# A nanobody against TssJ, mutation by mutation

The target was TssJ from Paracoccaceae, a lipoprotein of the type VI secretion system. The site was a face of beta strands and adjoining loops, mixing aromatic and aliphatic side chains with many acidic ones.

Target sequence, possibly a single domain: MRFIPALLAASVLALGACKDNYDEIGKFTVELNGNNIEFVSVFDKENDYSGIRAMSPGGVKLLLIDGSAGDKDDEYGLPIISMSLQGGVTGGPLDLMFVQVFDESYDTMLTSDGPNGQHRMENLLIGDDGTISFDFSADLERVETQSEQPVAGAKGAHIEGSFSGTIPASEREGN

Starting nanobody (VHH): EVQLVESGGGLVQAGGSLRLSCVASGITSGRFNNAWYRQPPGNERDWVATIAFANPHYADSVKGRFTVSRDNAKNTLYLQMNSLEPEDTATYYCWDFNLKIWGQGTLVTVSS

Here is the predicted structure of the unmutated complex.
């Protein structure tokens, strides 16, 4: 089985292009409203930040994945994609809980977690070496960030694509 | 139960400084993608600053005056506010992108 080496190409990009302050540890390759976009997940060991994080509130396993498609000169700002995968520490596969995108501002967002949104995830693979990949799609609704109420008259979006990356060792061990 | 608790608000003269804190509880140590928002009296909640991917981003109205930072060992997000103006009067809230939870807010009043 050798199609996993394509993930190594993504790792090479993380090492080569943006290595000043951040390691790129993952990539979303998506189509958002017909436009191809790549969001990158980064790791910053100096500031102890990871775009792939694990935590276990109340014993429930969460895997939190963020990416930015912002220009490197804008220090990976907007647009930002965020999603959460949830499963139990003791069992059950991880499932996608929501997809959200901050595209133009932080005052509104596109989310699958609104009354008219939906999402799904397929083909989740997590390797013993921390590699992770999956496919996903979502119908996103524009909401006000504070209330999560739909913005009247605003257009939603459709997003479809995949994520691949490597969960940092510190997130696998502390988990 | 995960909760965010803001503190550090108060009354300050224009030109003064305050430092706000947002402490997360109910989780083990974690790394936050958090934002500060503020709600001026009688107005909607507006974005102030975000710290995502370790780099802060700021609304134009606070650039150069406010600094956001994070201490993951303490599960704490900070907002350092300098050169405060009466227009900065608001209740300040922290919000977590991934957990989708808000704090209860801390009031900042800047007098002339």
């Amino acid at each position: 089985m050798r199609f996993i080496p394509a993930l190594l190409a993504a790792s090479v990009l993380a090492l080569g292009a943006c290595k000043d302050n951040y390691d790129e540890i993952g990539k979303f390759t998506v189509e958002l409203n017909g436009n191809n976009i790549e969001f990158v997940s980064v790791f910053d060991k100096e500031n102890d930040y990871s775009g792939i994080r694990a935590m276990s509130p109340g014993g429930v396993k969460l895997l939190l994945i963020d990416g930015s498609a912002g220009d490197k000169d804008d220090e990976y700002g907007l647009p930002i994609i965020s999603m959460s995968l949830q499963g139990g520490v003791t069992g059950g596969p991880l499932d996608l809980m929501f997809v959200q995108v901050f595209d133009e501002s932080y005052d509104t967002m596109l989310t699958s977690d609104g009354p008219n949104g939906q999402h799904r995830m397929e083909n989740l693979l997590i390797g013993d070496d921390g590699t992770i990949s999956f496919d996903f799609s979502a119908d996103l609704e524009r909401v006000e960030t504070q209330s999560e109420q739909p913005v009247a008259g605003a257009k939603g979006a459709h997003i479809e694509g995949s994520f691949s990356g490597t969960i940092p060792a510190s997130e696998r061990e502390g988990n | 139960e995960v909760q965010l608790v803001e503190s550090g608000g108060g009354l300050v003269q224009a030109g003064g400084s305050l430092r706000l804190s947002c402490v997360a509880s109910g989780i083990t140590s974690g790394r936050f993608n958090n934002a500060w928002y503020r709600q001026p009296p009688g107005n909607e909640r507006d974005w102030v600053a975000t710290i995502a991917f370790a780099n802060p981003h700021y609304a134009d109205s606070v650039k150069g005056r406010f600094t956001v930072s994070r201490d993951n060992a303490k599960n704490t997000l900070y907002l350092q506010m300098n050169s405060l103006e009466p227009e900065d009067t608001a209740t300040y809230y922290c919000w977590d992108f991934n957990l989708k939870i808000w704090g209860q807010g801390t009031l900042v009043t800047v007098s002339s």

All structures were predicted, and each effect reported here rests on a computed assessment of the interface, not a measurement. Numbering is sequential along each chain and follows no antibody scheme. Each trial mutated the baseline, the best binder up to that point.

## 1. F53->Q

Binder F53, in CDR2, lay against target V42, Y49, D66, G67, S68, Y76 and I80. Glutamine made no appreciable predicted difference and was not kept. It gave up Y76 and I80 but hydrogen-bonded to Y49 and the target's V40 backbone, so polar contacts may have offset the lost packing.

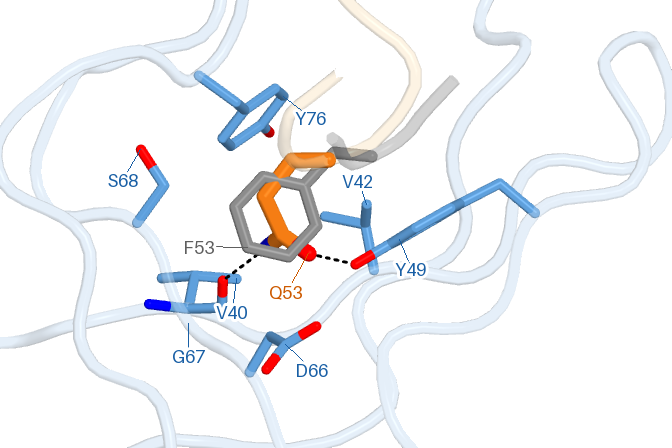
F53->Q near target V42, Y49 and Y76, with the old side chain gray, the new one orange and target residues blue. Each close-up shows one of several predicted models, with close polar atoms joined by dashes; only those that persist from model to model count as bonds in the text.

## 2. T50->F, F53->Y, L99->H

In CDR2, T50 touched target Y106 and F53 covered the patch around target Y49; L99 in CDR3 met target M55. The predicted loss was large. This variant could not be placed reliably, leaving no contacts to show which mutation was responsible.

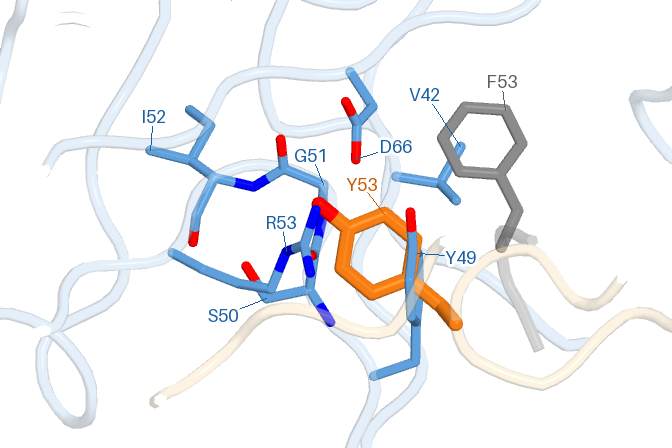
F53->Y near target V42, Y49 and D66, with the variant superimposed on the earlier design's pose.

## 3. I27->T, R31->K, K100->L

In CDR1, I27 grazed target P57, while R31 lay against target D48, Y49 and R53 and formed salt bridges with D48 and E171. CDR3's K100 rested on target F98 and paired with D113 and E148. A predicted loss followed. Binder K31 kept R53 and E171 but released D48 and Y49, and L100 kept only F98. The missing salt bridges are a plausible cause, although no mutation was isolated.

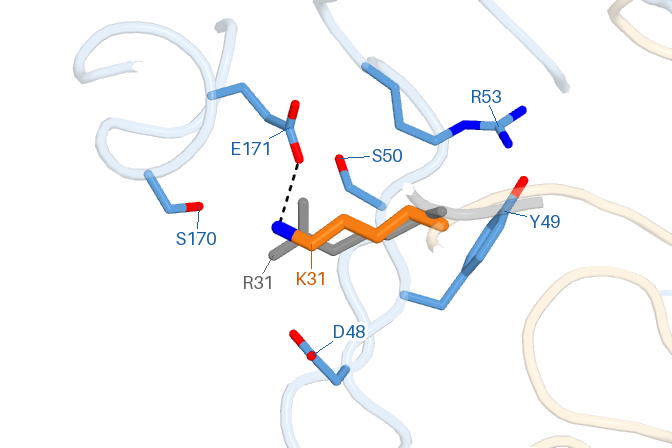
R31->K beside target D48, Y49, R53 and E171.

## 4. K100->V

Here binder K100, which spanned target F98, D113 and E148, changed alone. Valine brought a large predicted loss, with no dependable binding pose. Short, branched and uncharged, it probably could neither reach nor neutralize the acids.

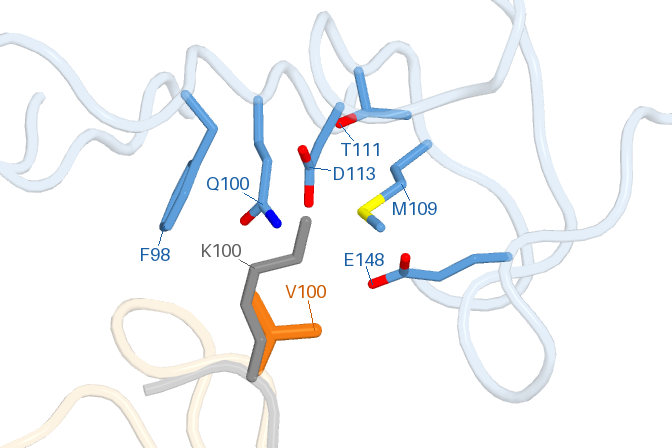
K100->V with target F98, D113 and E148.

## 5. N33->S, F53->Y, F97->W

N33 in CDR1 touched target Y49 and R53 and hydrogen-bonded to D66. Binder F53 occupied the Y49 patch, and F97 in CDR3 met target F102 and Y106. The prediction was essentially unchanged, so the baseline stood. Binder S33 made no lasting contact, but W97 bonded to D66 and reached target I80, while Y53 bonded to the target's G67 backbone. These changes may have cancelled out.

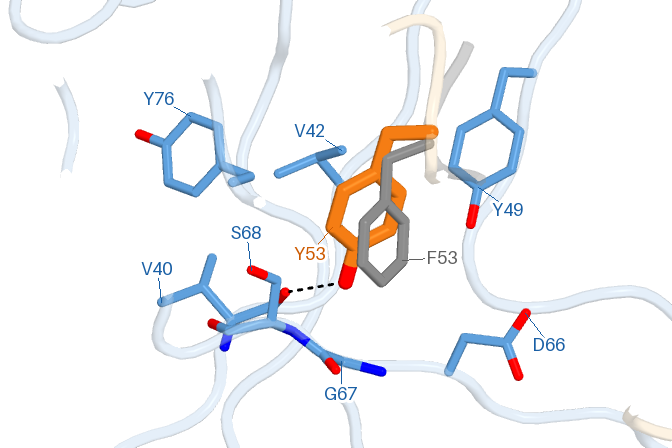
F53->Y among target V42, Y49, G67 and Y76.

## 6. G26->R

G26 in CDR1 only brushed target P57. Arginine produced a predicted loss. It found no stable partner, and elsewhere binder I27 gained contact with target M55 while binder F53 lost its backbone bond to target Y49. Glycine's flexibility may matter to this loop, but the contacts leave that open.

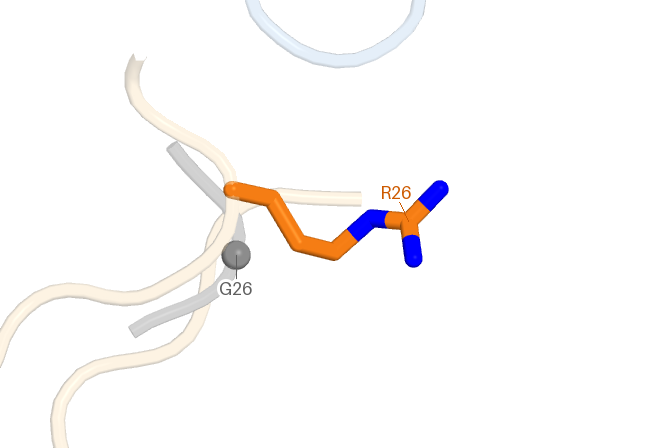
G26->R, with no target residue near enough to draw.

## 7. T50->M, L99->F

Binder T50 sat against target Y106, and binder L99 against target M55. Enlarging both led to a large predicted loss. No trustworthy pose emerged, so crowding is only a guess, though this variant shared a bulkier residue 50 with trial 2.

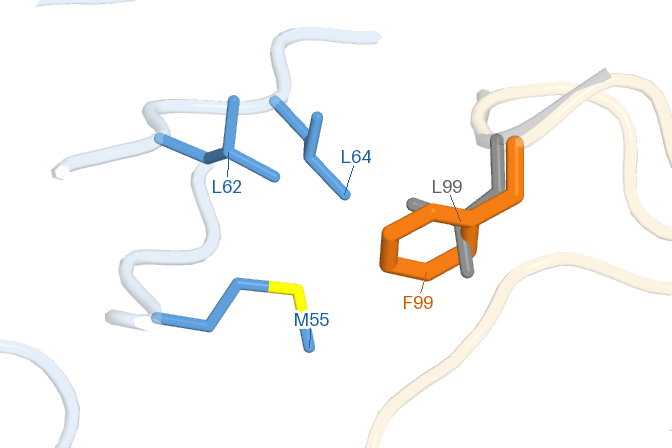
L99->F beside target M55, L62 and L64.

## 8. N55->R

N55 in CDR2 touched target Y22 and E75, hydrogen-bonding to the former and to the backbone of the latter. Arginine gave a predicted gain and entered the baseline. It held no steady contact in this model, so direct interactions do not explain the result. General attraction to the acidic loop around E75 may have helped.

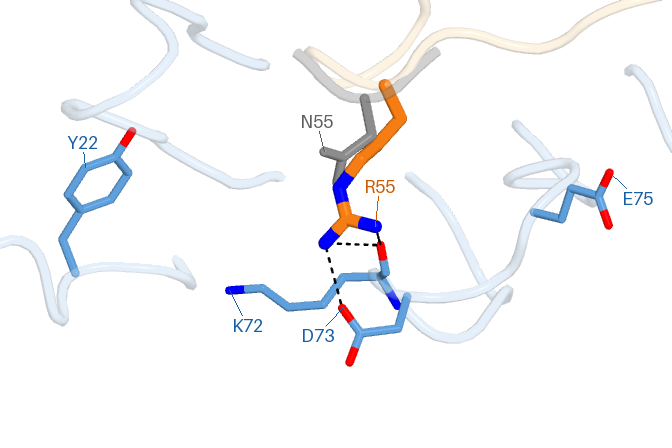
N55->R near target Y22, K72, D73 and E75.

## 9. N33->H

In the new baseline, binder N33 hydrogen-bonded to target D66. Exchanging it for histidine resulted in a predicted loss. H33 had no persistent partner, suggesting that the ring could not reproduce the amide's bonding geometry. Unlike in trial 5, no new bond to D66 compensated.

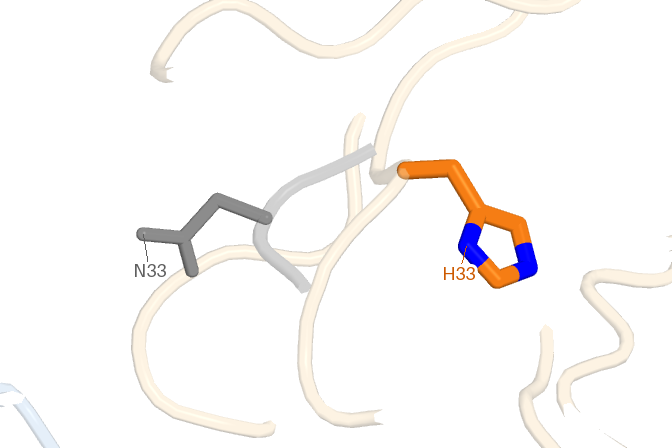
N33->H, with the old binder superimposed on the new pose and no target residue near enough to draw.

## 10. G30->L, A54->Q

G30 in CDR1 had no regular target contact, while A54 in CDR2 lay against target N47 and Y49. The pair came out as a predicted loss. Binder L30 remained unengaged, and Q54 kept alanine's contacts while adding a hydrogen bond to target D44. Those contacts do not account for the loss; replacing glycine may have strained CDR1.

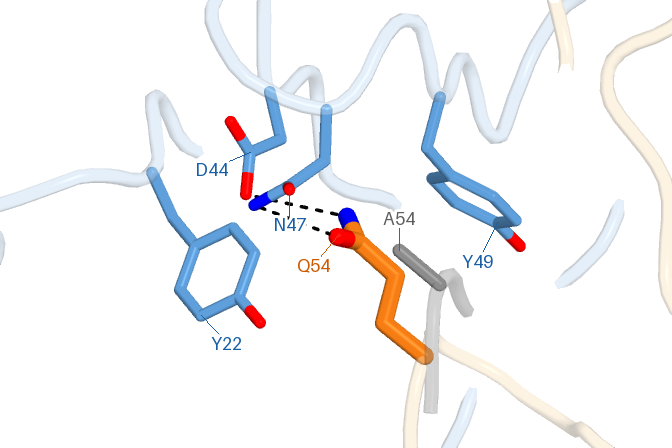
A54->Q with target Y22, D44, N47 and Y49.

## 11. F32->A, L99->F

F32 in CDR1 touched target M55, and binder L99 touched both M55 and L64. The prediction stayed about level, and neither mutation was retained. Binder A32 lost contact while F99 extended to target L62, perhaps a compensating exchange of bulk. This cast more suspicion on T50->M in trial 7, although F99 may have needed the room that A32 left.

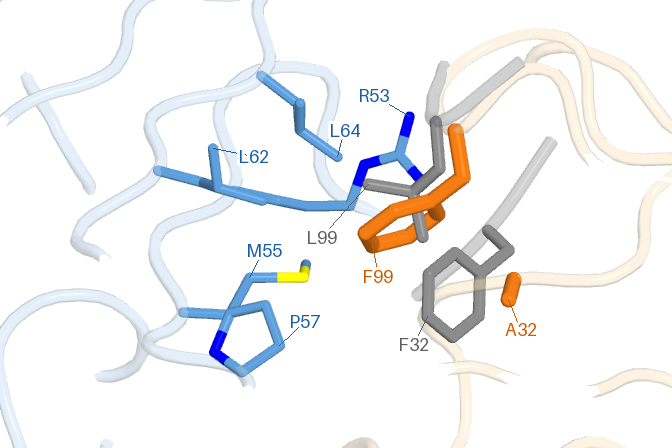
L99->F and F32->A around target M55, L62 and L64.

## 12. F32->Q, A54->G, K100->R

Binder F32 met target M55, A54 met target N47 and Y49, and K100 engaged target F98, D113 and E148. Together the mutations yielded a predicted gain, and all were carried forward. Binder Q32 and G54 made only glancing contacts, and N98 lost its bond to target S82. R100 preserved lysine's partners, reached target M109 and hydrogen-bonded to target Q100. Its broad guanidinium group is an attractive explanation, but it was not tested alone.

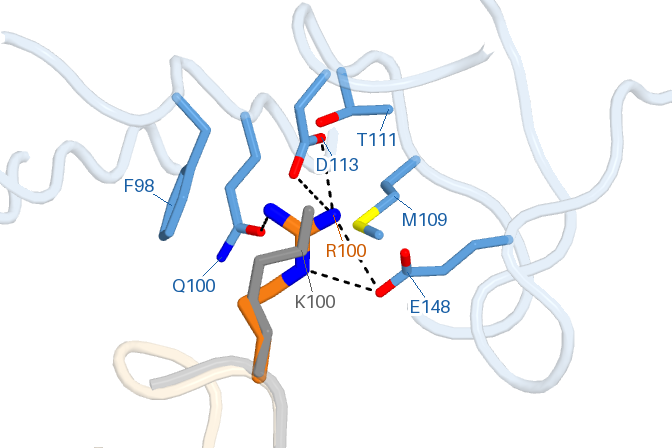
K100->R among target F98, Q100, M109, D113 and E148.

## 13. Q32->N, F97->M

Binder Q32 skimmed target R53, M55 and L64. Binder F97 contacted target I80, F102 and Y106, with a backbone bond to target Q100. A predicted gain made this variant the baseline. The shorter N32 hydrogen-bonded to R53, while M97 retained all those partners of F97 except I80. A better-placed amide, a more adaptable hydrophobic chain, or both could have contributed.

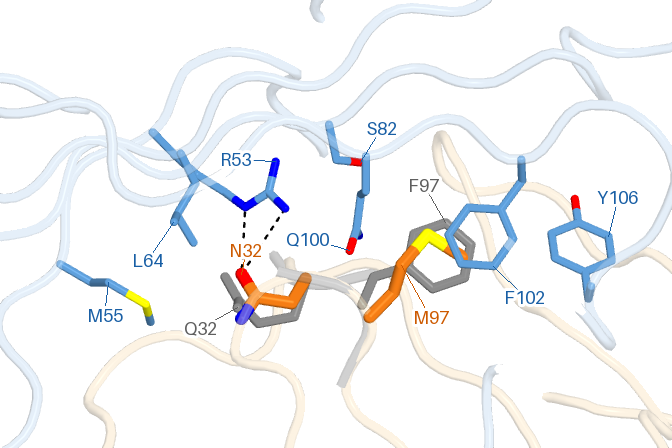
F97->M and Q32->N with target R53, Q100, F102 and Y106.

## 14. I27->W, R55->L, R100->N

Binder I27 touched target M55, and R55 by now engaged target Y22 and E75. Binder R100 held its network around target D113 and E148, which now included T111. The outcome was a large predicted loss. W27 stayed on M55, L55 shifted to target Y76, and N100 made just a hydrogen bond to E148. Removing two positive charges from an acidic interface probably did much of the harm.

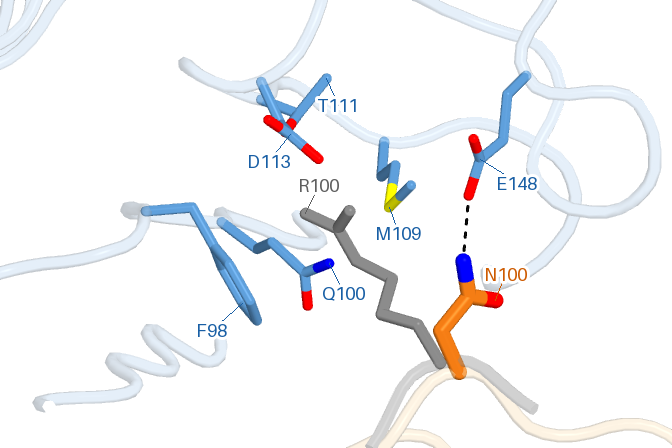
R100->N near target F98, T111, D113 and E148.

## 15. N32->Q, N34->G

In CDR1, N32 hydrogen-bonded to target R53, whereas N34 had no consistent target contact. This combination registered a predicted loss. Q32 merely grazed R53, and G34 stayed out of contact. The missing bond fits a preference for the shorter amide, though glycine could also have loosened the binder's own structure.

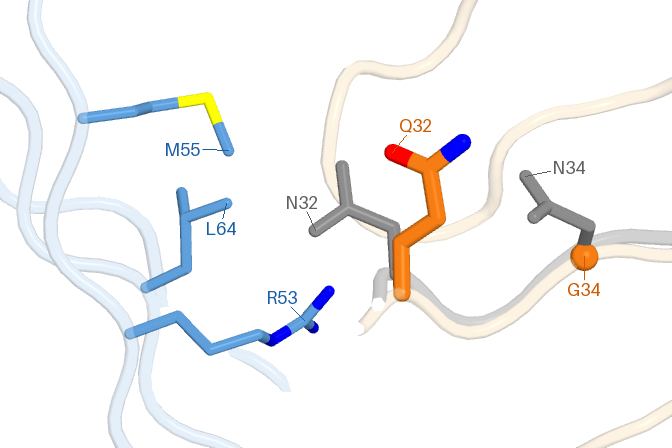
N32->Q and N34->G with target R53, M55 and L64.

## 16. F53->L, N98->S, L99->K

Binder F53 filled the patch around target Y49. In CDR3, N98 hydrogen-bonded to target R53 and D66 and touched L64, while L99 rested on target M55. Changing all three caused a large predicted loss. L53 no longer reached target D66 or Y76, S98 kept only L64, and K99 brought a charge against nonpolar M55. Any of these could have been costly.

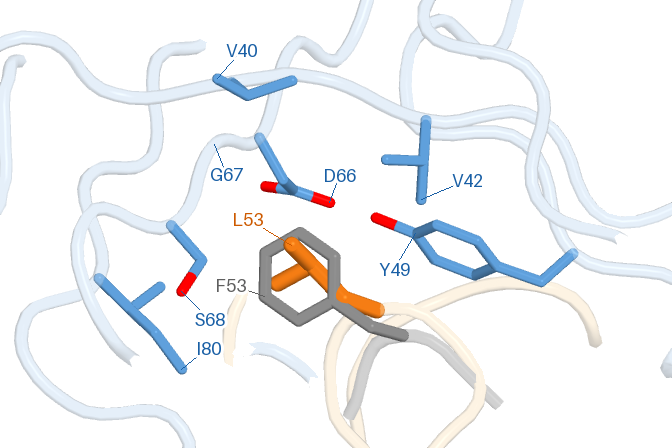
F53->L beside target Y49, G67, S68 and I80.

## 17. F53->Y, L99->D, R100->H

Binder F53 sat by target Y49, L99 on target M55, and R100 against target D113 and E148. The predicted loss was again large, and the binder's placement was uncertain. Aspartate would probably suit the hydrophobic patch poorly, and a mostly neutral histidine would be unlikely to sustain the salt bridges.

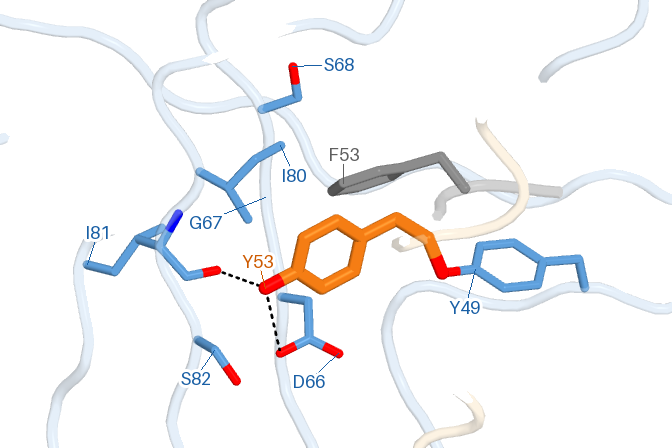
F53->Y with target Y49, D66, I80 and S82.

## 18. R31->Y, F53->Y

Binder R31 touched target D48 and formed a salt bridge with E171, while F53's contacts included target Y49, D66 and I80. The tyrosines brought a large predicted loss. Y31 only brushed target R53, and binder Y53 traded D66 and I80 for hydrogen bonds to Y49 and the target's G67 and S68 backbone. Since Y53 was tolerated in trial 5, albeit with different neighbors, losing R31 is the likelier cause.

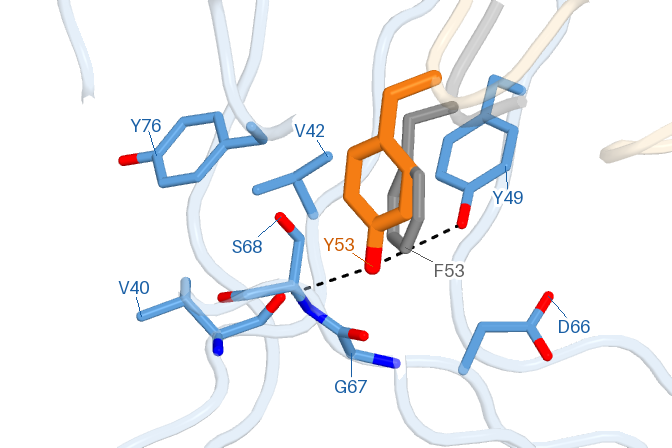
F53->Y among target V42, Y49, G67 and S68.

## The final design and what TssJ wants

The best design came from trial 13 and represented a large predicted gain over the start, with a confidently modelled interface. It carried F32->N, A54->G, N55->R, F97->M and K100->R.

Final sequence: EVQLVESGGGLVQAGGSLRLSCVASGITSGRNNNAWYRQPPGNERDWVATIAFGRPHYADSVKGRFTVSRDNAKNTLYLQMNSLEPEDTATYYCWDMNLRIWGQGTLVTVSS

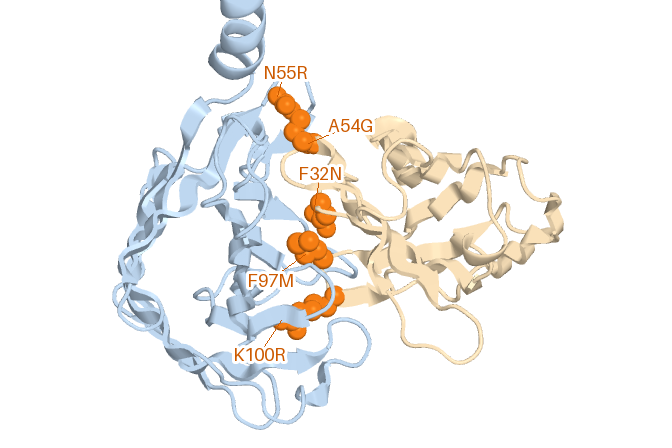
The final complex, with the target pale blue, the binder pale orange and side chains that differ from the start as orange spheres.

The predictions favor long, positively charged binder side chains facing the target's acids: arginine or lysine at 100 for D113 and E148, arginine at 31 for D48 and E171, and arginine at 55 near E75. Single mutations support this at 100 and 55, while the case for 31 rests on combinations. They also favor short amides at binder 32, 33 and 98, which between them hydrogen-bonded to target R53 and D66.

Around that polar center, the favored packing puts binder F53 on the target's Y49 patch, M97 against target F102 and Y106, and a hydrophobic residue 99 on target M55, with some latitude at each. Framework residues Y37, W47 and W102, never mutated, supported the interface at target Y106, T145 and Q146.

The predictions argue against removing those positive charges, replacing binder G26 with arginine, or giving up the bond to target D66 without compensation. More tentatively, because the mutations came in groups, they disfavor bulk at binder 50 and polar or charged side chains at 99.